# Substitutions in a nanobody against a Rieske-like protein

The target is a Rieske-like [2Fe-2S] domain-containing protein from Micrococcales.

Target sequence: MTWTAVCRLEELQPERGVAALVGEAQVALFRLLDGTVLGIDHTDPFSGANVMARGIVGTKVVEGEEVPVVTSPMYKQVFDLRTGVCLTDGATMPDRGSLRPRPEEEGRHMDSGNETVTLKTWLVRVNGEAVEVKDART

Starting nanobody, numbered sequentially along its chain: QVQLQESGGGLVQAGGSLRLSCAASGSTFGIKSMGWYRQAPGKQRELVAVIDSLGTTYADSVKGRFTISRDNAKNTVYLQMDSLRPEDTAVYYCNALQRTDLIRLYWGQGTQVTVSS

The two are predicted to dock like this:
């Protein structure tokens, strides 16, 4: 997979997300205050809605280090923008099927398919004035 | 949908000039900028020049030699390429950025520019 131009850097305002189309995928792009550009799927993995570019950018301390995060506008889960890892406590299937109670809270249960919900992240680079992305798994 | 039609490519000797043109048609509302990218064999596509309502931007490798301009009435952009070098040899692609609730980039079919030494 090659690098694909998806927007121009001038389209990205600090701490504001922009949704862009990459083939059939929608990517949410964020420019941080230090100029770093990060990309995640635009689709919220909990709701299925294409909303992540409208999320609130912030910083959260994780194990003594500040990490850039985005909070989904749907269910308010907080995701690490660099890794896509959901940082919200109890980030398990809260609204999935009839298994809503989690009797084995300390240990994972059979619905653990969403135990470590992770947003897909994209490799992002700035090439001149172009913001380019590449699927990290290709 | 936006369609981009490119023209003006060809073979030219080093030091020569070419002028590329690209006309946009179709659903052109929301087009914020138009520009040119190029791709040499075995290399990634790279930005050459872009023009929007605020001005122009050029890749460092073409500054002073290439000039982008546009005719707003015709939704057409031009790339004047002077002092061409063999390393400018590439397929040149017209590009348009359309911004609504979702950013879309449109690409032309490409036009070959070959600069002989």
């Amino acid at each position: 997979m090659t690098w694909t131009a998806v927007c121009r850097l001038e389209e990205l305002q600090p701490e504001r997300g922009v949704a862009a189309l990459v083939g059939e995928a929608q990517v949410a792009l964020f420019r941080l205050l230090d100029g770093t550009v990060l990309g995640i799927d635009h689709t919220d993995p909990f709701s299925g809605a294409n909303v992540m570019a409208r999320g609130i950018v912030g910083t959260k301390v994780v194990e003594g280090e500040e990490v850039p995060v985005v909070t989904s506008p749907m269910y308010k889960q907080v995701f690490d923008l660099r890794t896509g890892v959901c940082l919200t406590d109890g980030a398990t299937m809260p609204d999935r099927g009839s298994l809503r109670p989690r009797p084995e809270e300390e240990g994972r249960h059979m619905d653990s398919g969403n135990e470590t919900v992770t947003l897909k992240t994209w490799l992002v680079r700035v090439n001149g004035e172009a913001v380019e992305v590449k699927d990290a798994r290709t | 949908q936006v369609q981009l039609q490119e023209s003006g490519g060809g073979l030219v000797q080093a030091g020569g000039s070419l002028r590329l043109s690209c006309a946009a048609s179709g659903s052109t509302f929301g087009i914020k900028s138009m520009g040119w990218y190029r791709q040499a064999p075995g290399k990634q596509r790279e930005l050459v020049a872009v023009i929007d309502s605020l001005g122009t931007t050029y890749a460092d490798s073409v500054k002073g030699r290439f000039t982008i301009s546009r005719d707003n009435a015709k939704n057409t952009v031009y790339l004047q390429m002077d002092s061409l070098r063999p390393e400018d040899t590439a397929v040149y692609y017209c590009n348009a950025l359309q911004r609504t609730d979702l950013i879309r980039l449109y690409w032309g079919q490409g036009t070959q520019v070959t600069v002989s030494s």

All structures and binding outcomes here are computed predictions, not measurements.

## Variant 1

In the binder's CDR2, Asp52 lies near the target's Glu10. What happens on changing Asp52 to Ser?

Result: Predicted affinity rises sharply, and this variant becomes the template for further substitutions. Ser52 makes no steady contact here, so the gain probably comes from removing repulsion between negative charges.

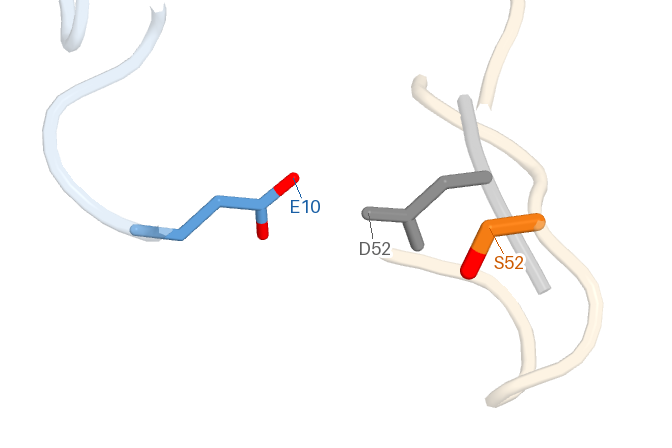
Asp52 to Ser near target Glu10, with the old side chain gray, the new one orange and the target blue. Here and below, any dashes link polar atoms that lie close in one sampled model; the discussion ignores those that don't recur across predictions.

## Variant 2

In CDR3, Leu97 rests against target Arg8 and Glu11, while Asp101 grazes target Ala19. How do Leu97 to Gln and Asp101 to Ser fare together?

Result: The variant ranks far worse, so the template stays. No reliable binding pose emerges to show which substitution is responsible.

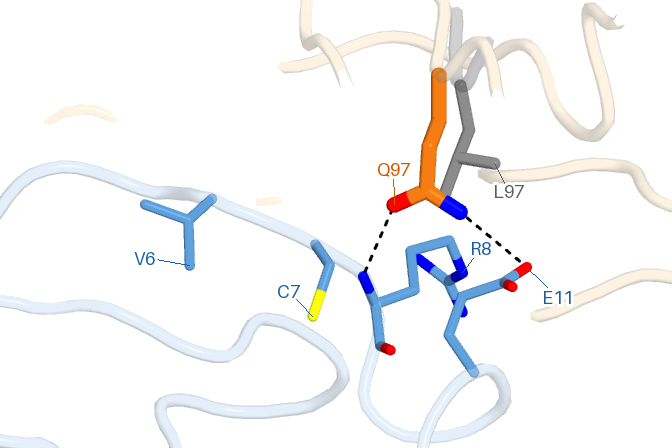
Leu97 to Gln beside target Val6, Cys7, Arg8 and Glu11.

## Variant 3

CDR3's Leu102 contacts target Ala19, Ala20 and Gln26; Ile103 contacts target Cys7, Glu11, Val18 and Ala20; and Leu105 covers target Ala5 to Cys7. What follows from Leu102 to Ile, Ile103 to Leu and Leu105 to Ala?

Result: Predicted affinity falls steeply, and the template stands. Leu103 keeps the backbone hydrogen bonds to target Ala19 and Leu21, but Ala105 only brushes target Ala5. Binder Ser33 and Asn95 lose their hydrogen bonds to target Arg8. Reduced hydrophobic packing may contribute, though no substitution is isolated.

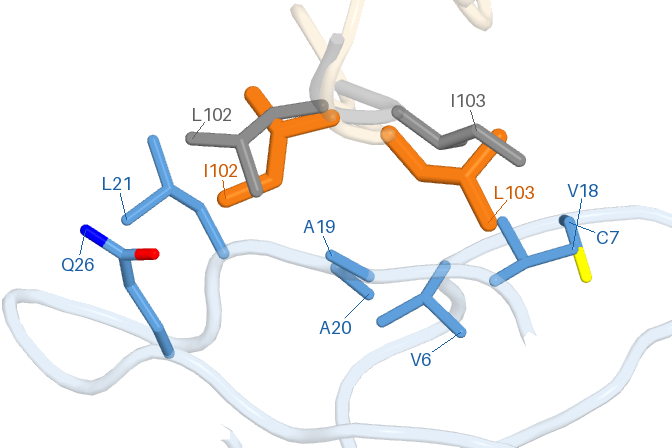
Ile103 to Leu and Leu102 to Ile against target Val18 to Leu21 and Gln26.

## Variant 4

CDR1's Met34 grazes target Arg8, while CDR3's Leu102 and Arg104 lie along target Ala19 to Leu21. What do Met34 to Tyr, Leu102 to Asn and Arg104 to Met do?

Result: They rank far worse and are dropped. The pose is uncertain, but polar Asn may suit the target's nonpolar strand poorly.

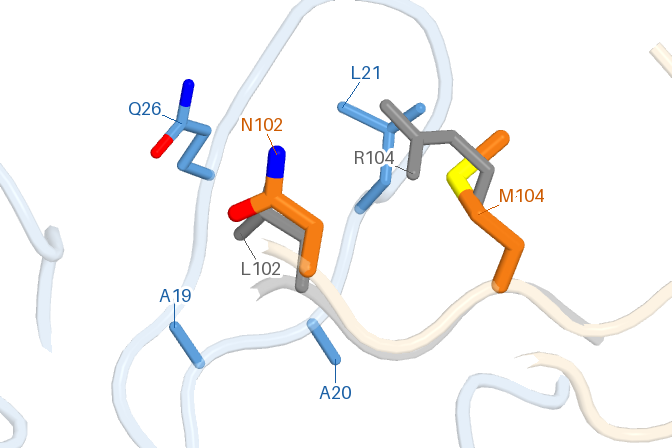
Leu102 to Asn and Arg104 to Met, overlaid on the template's pose near target Ala19, Ala20, Leu21 and Gln26.

## Variant 5

CDR1's Ser33 hydrogen-bonds to target Arg8, binder Leu97 touches that arginine, and binder Leu105 covers the preceding residues. How do Ser33 to Asn, Leu97 to Tyr and Leu105 to Ile compare?

Result: The template stays, as predicted affinity falls a long way. Larger side chains might crowd target Arg8, but there is no dependable pose to confirm this.

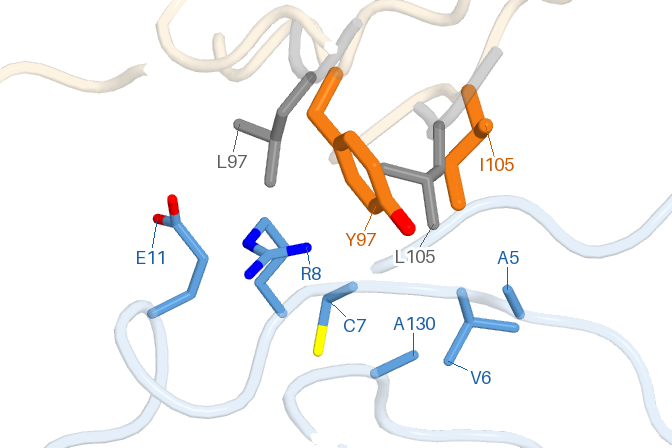
Leu97 to Tyr and Leu105 to Ile near target Ala5 to Arg8 and Glu11.

## Variant 6

CDR1's Lys32 forms a salt bridge with target Glu11, CDR2's Leu54 has no steady partner, and CDR3's Leu105 covers target Ala5 to Cys7. What comes of Lys32 to Ser, Leu54 to Arg and Leu105 to Phe?

Result: This variant ranks better and becomes the template. Ser32 gives up the salt bridge, Arg54 forms one with target Glu10, and Phe105 extends the packing to target Arg8. Charge pairing and the broader ring may both help.

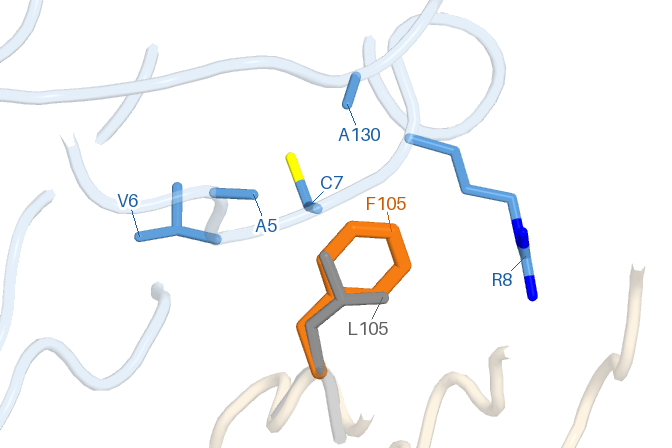
Leu105 to Phe against target Ala5 to Arg8 and Ala130.

## Variant 7

Binder Met34 grazes target Arg8, and CDR2's Val50 presses against it. What is the effect of Met34 to Gln with Val50 to Gln?

Result: Predicted affinity falls sharply, leaving the template in place. Without a trustworthy pose the cause is unclear, though a longer, polar residue may fit position 50 badly.

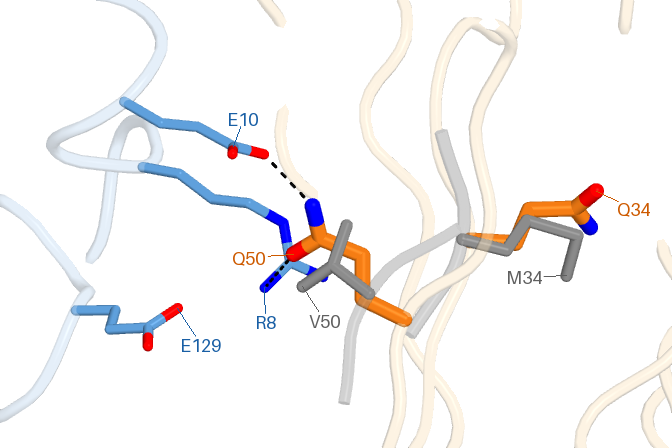
Val50 to Gln and Met34 to Gln near target Arg8, Glu10 and Glu129.

## Variant 8

In CDR3, Leu97 contacts target Cys7, Arg8 and Glu11, and Arg99 makes a salt bridge to Glu11. How do Leu97 to Asn and Arg99 to Lys fare?

Result: The pair ranks far better, giving a new template. Asn97 hydrogen-bonds to target Glu11 and the Arg8 backbone, while Lys99 keeps the salt bridge. Binder Ser32 gains a hydrogen bond to Glu11, and framework Tyr37 and Leu47 reach target Gly128. The short amide plausibly suits this polar site, although Lys99 may share the credit.

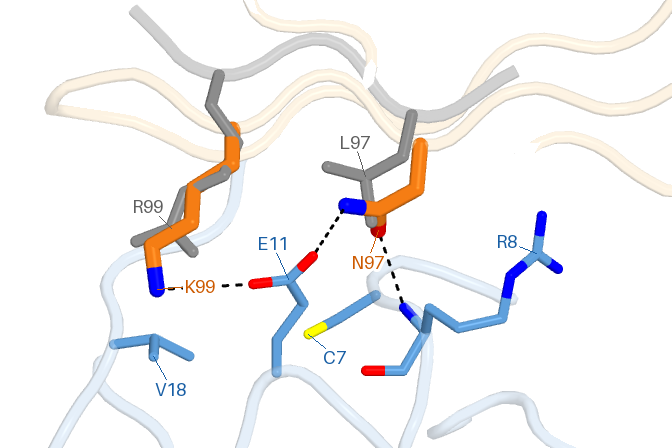
Leu97 to Asn and Arg99 to Lys beside target Cys7, Arg8, Glu11 and Val18.

## Variant 9

Binder Ser32 and Asn97 hydrogen-bond to target Glu11, and binder Phe105 spans target Ala5 to Arg8 and Ala130. What happens with Ser32 to Asn, Asn97 to Leu and Phe105 to Leu?

Result: Predicted affinity falls heavily, and the template is kept. Those hydrogen bonds vanish, as do binder Tyr37's to target Arg8 and Gly128. Leu105 covers only target Ala5 and Val6. Both polar and packing losses probably matter.

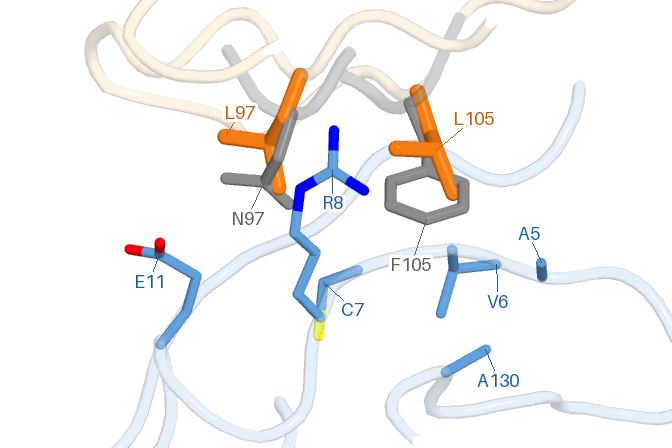
Phe105 to Leu and Asn97 to Leu near target Ala5 to Arg8, Glu11 and Ala130.

## Variant 10

At the base of CDR3, Asn95 hydrogen-bonds to target Arg8. What does Asn95 to Ala do?

Result: Alone, it ranks far worse and is discarded. The pose shifts, leaving Ala95 just touching target Leu33, and binder Ser33 and Tyr37 also lose their bonds to Arg8. Asn95 appears to anchor this network.

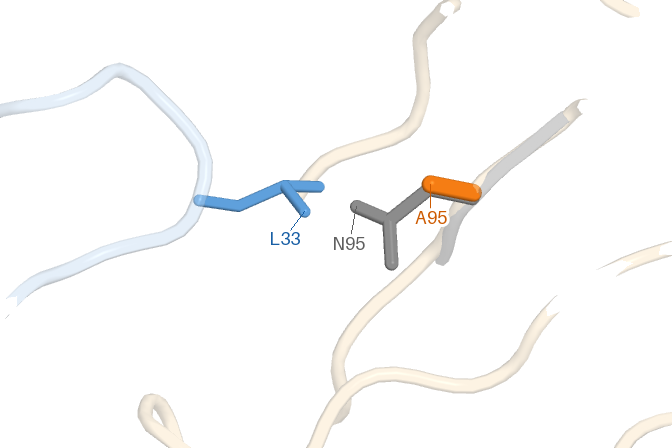
Asn95 to Ala near target Leu33, with the template overlaid on the new pose.

## Variant 11

CDR1's Gly35 grazes target Arg8, while binder Leu102 and Ile103 line the target's Val18 to Leu21 strand. What follows from Gly35 to Ser, Leu102 to Asn and Ile103 to Phe?

Result: The template remains, with the variant ranking far worse and lacking a reliable pose. Added polarity at 102 or bulk at 103 could disrupt the fit.

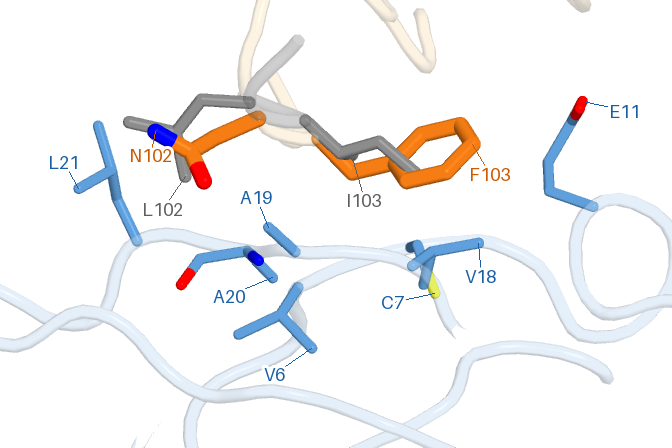
Ile103 to Phe and Leu102 to Asn beside target Cys7, Glu11 and Val18 to Leu21.

## Variant 12

Binder Phe105 lies against target Ala5 to Arg8 and Ala130. How does Phe105 to Tyr compare?

Result: Predicted affinity falls, so Phe stays. Tyr105 keeps the packing and adds a hydrogen bond to target Arg8, but binder Tyr37 loses its bond to target Gly128. The hydroxyl may disturb neighboring contacts more than it helps.

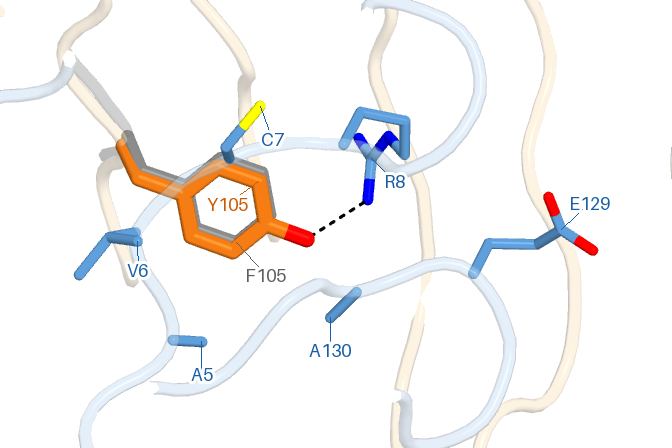
Phe105 to Tyr near target Ala5 to Arg8, Glu129 and Ala130.

## Variant 13

Binder Val50 sits against target Arg8. What comes of Val50 to Glu?

Result: It ranks far worse, and Val is retained. Glu50 forms a salt bridge with Arg8 but also approaches target Glu10, and the contacts with target Gly128 disappear. Repulsion and extra length probably outweigh the new pairing.

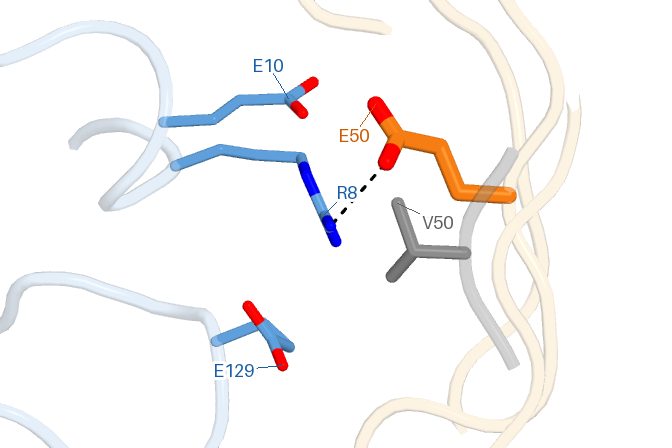
Val50 to Glu among target Arg8, Glu10 and Glu129.

## Variant 14

Binder Ser33 hydrogen-bonds to target Arg8, which binder Val50 also touches. What is the effect of Ser33 to Tyr with Val50 to Tyr?

Result: A steep fall in predicted affinity leaves the template unchanged. No convincing pose is found; the rings may overfill the space around Arg8.

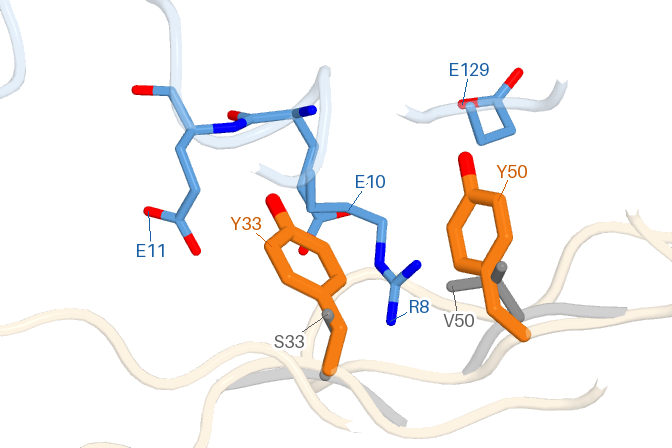
Val50 to Tyr and Ser33 to Tyr, overlaid on the template's pose near target Arg8, Glu10, Glu11 and Glu129.

## Variant 15

CDR3's Arg104 leans on target Leu21. How does Arg104 to Asn fare?

Result: The variant ranks far worse and is set aside. Asn104 only skims target Val6 and Leu21, and CDR2 loses contacts with target Glu10 and Glu129. Arginine's long side chain may help seat the binder.

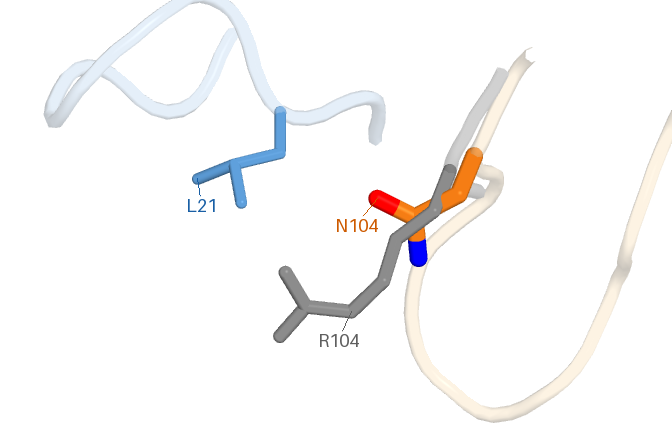
Arg104 to Asn beside target Leu21.

## Variant 16

Binder Arg54 touches target Glu10, while binder Ile103 and Phe105 cover the target's largely nonpolar strands. What do Arg54 to Gln, Ile103 to Met and Phe105 to Lys do?

Result: Predicted affinity falls sharply, and the template holds. The pose is unreliable, but a charge on this hydrophobic patch is one plausible cost.

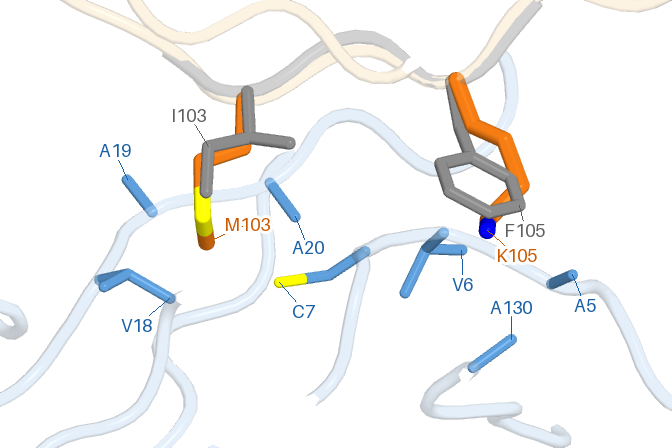
Ile103 to Met and Phe105 to Lys, overlaid on the template's pose near target Ala5 to Cys7 and Val18 to Ala20.

## Variant 17

Binder Arg104 rests on target Leu21. What happens on changing Arg104 to Gly?

Result: This ranks far worse, so Arg stays. Gly104 makes no steady contact, and binder Tyr37 and Leu47 lose touch with target Gly128. Lost packing and a more flexible loop are likely contributors.

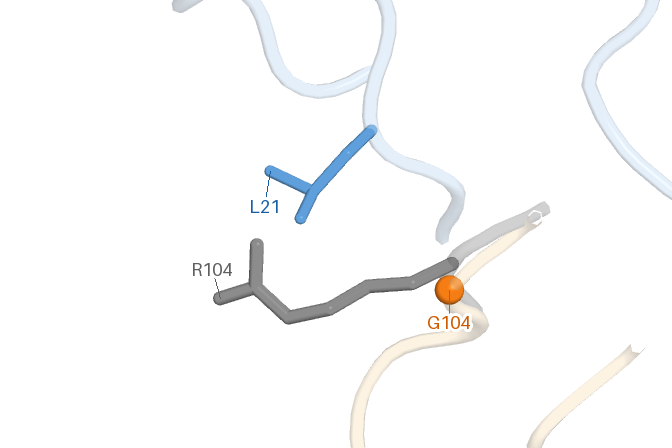
Arg104 to Gly beside target Leu21.

## What the predictions favor

Variant 8 is the best overall and ranks far better than the start. It carries Lys32 to Ser, Asp52 to Ser, Leu54 to Arg, Leu97 to Asn, Arg99 to Lys and Leu105 to Phe.

Final sequence: QVQLQESGGGLVQAGGSLRLSCAASGSTFGISSMGWYRQAPGKQRELVAVISSRGTTYADSVKGRFTISRDNAKNTVYLQMDSLRPEDTAVYYCNANQKTDLIRFYWGQGTQVTVSS

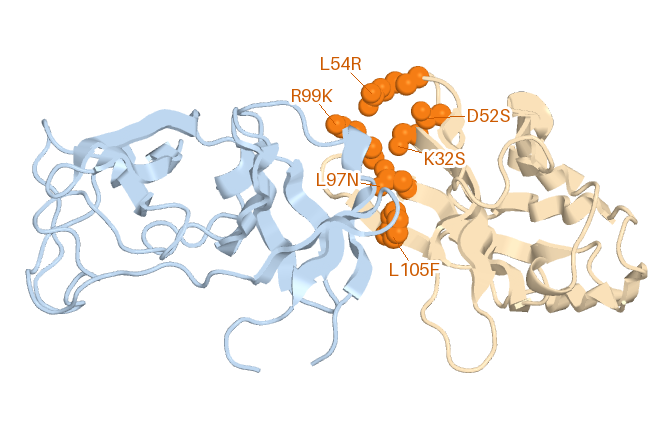
The final complex, with the target pale blue, the binder pale orange and the substituted side chains as orange spheres.

Around target Arg8, the predictions favor hydrogen bonds from binder Ser33, Tyr37, Asn95 and Asn97, with compact Val50 alongside. Target Glu10 and Glu11 suit neutral polar or positive partners: binder Ser32, Ser52, Arg54, Asn97 and Lys99.

Along the target's strands, they favor hydrophobic Leu102 and Ile103, the latter also pairing backbone to backbone, with long Arg104 against target Leu21 and an aromatic Phe at 105.

They argue against negative charge near target Glu10, removing the amide at binder position 95, shortening 104 or adding a hydroxyl at 105. Bulky residues around target Arg8 also look unfavorable, although that evidence comes only from combined substitutions.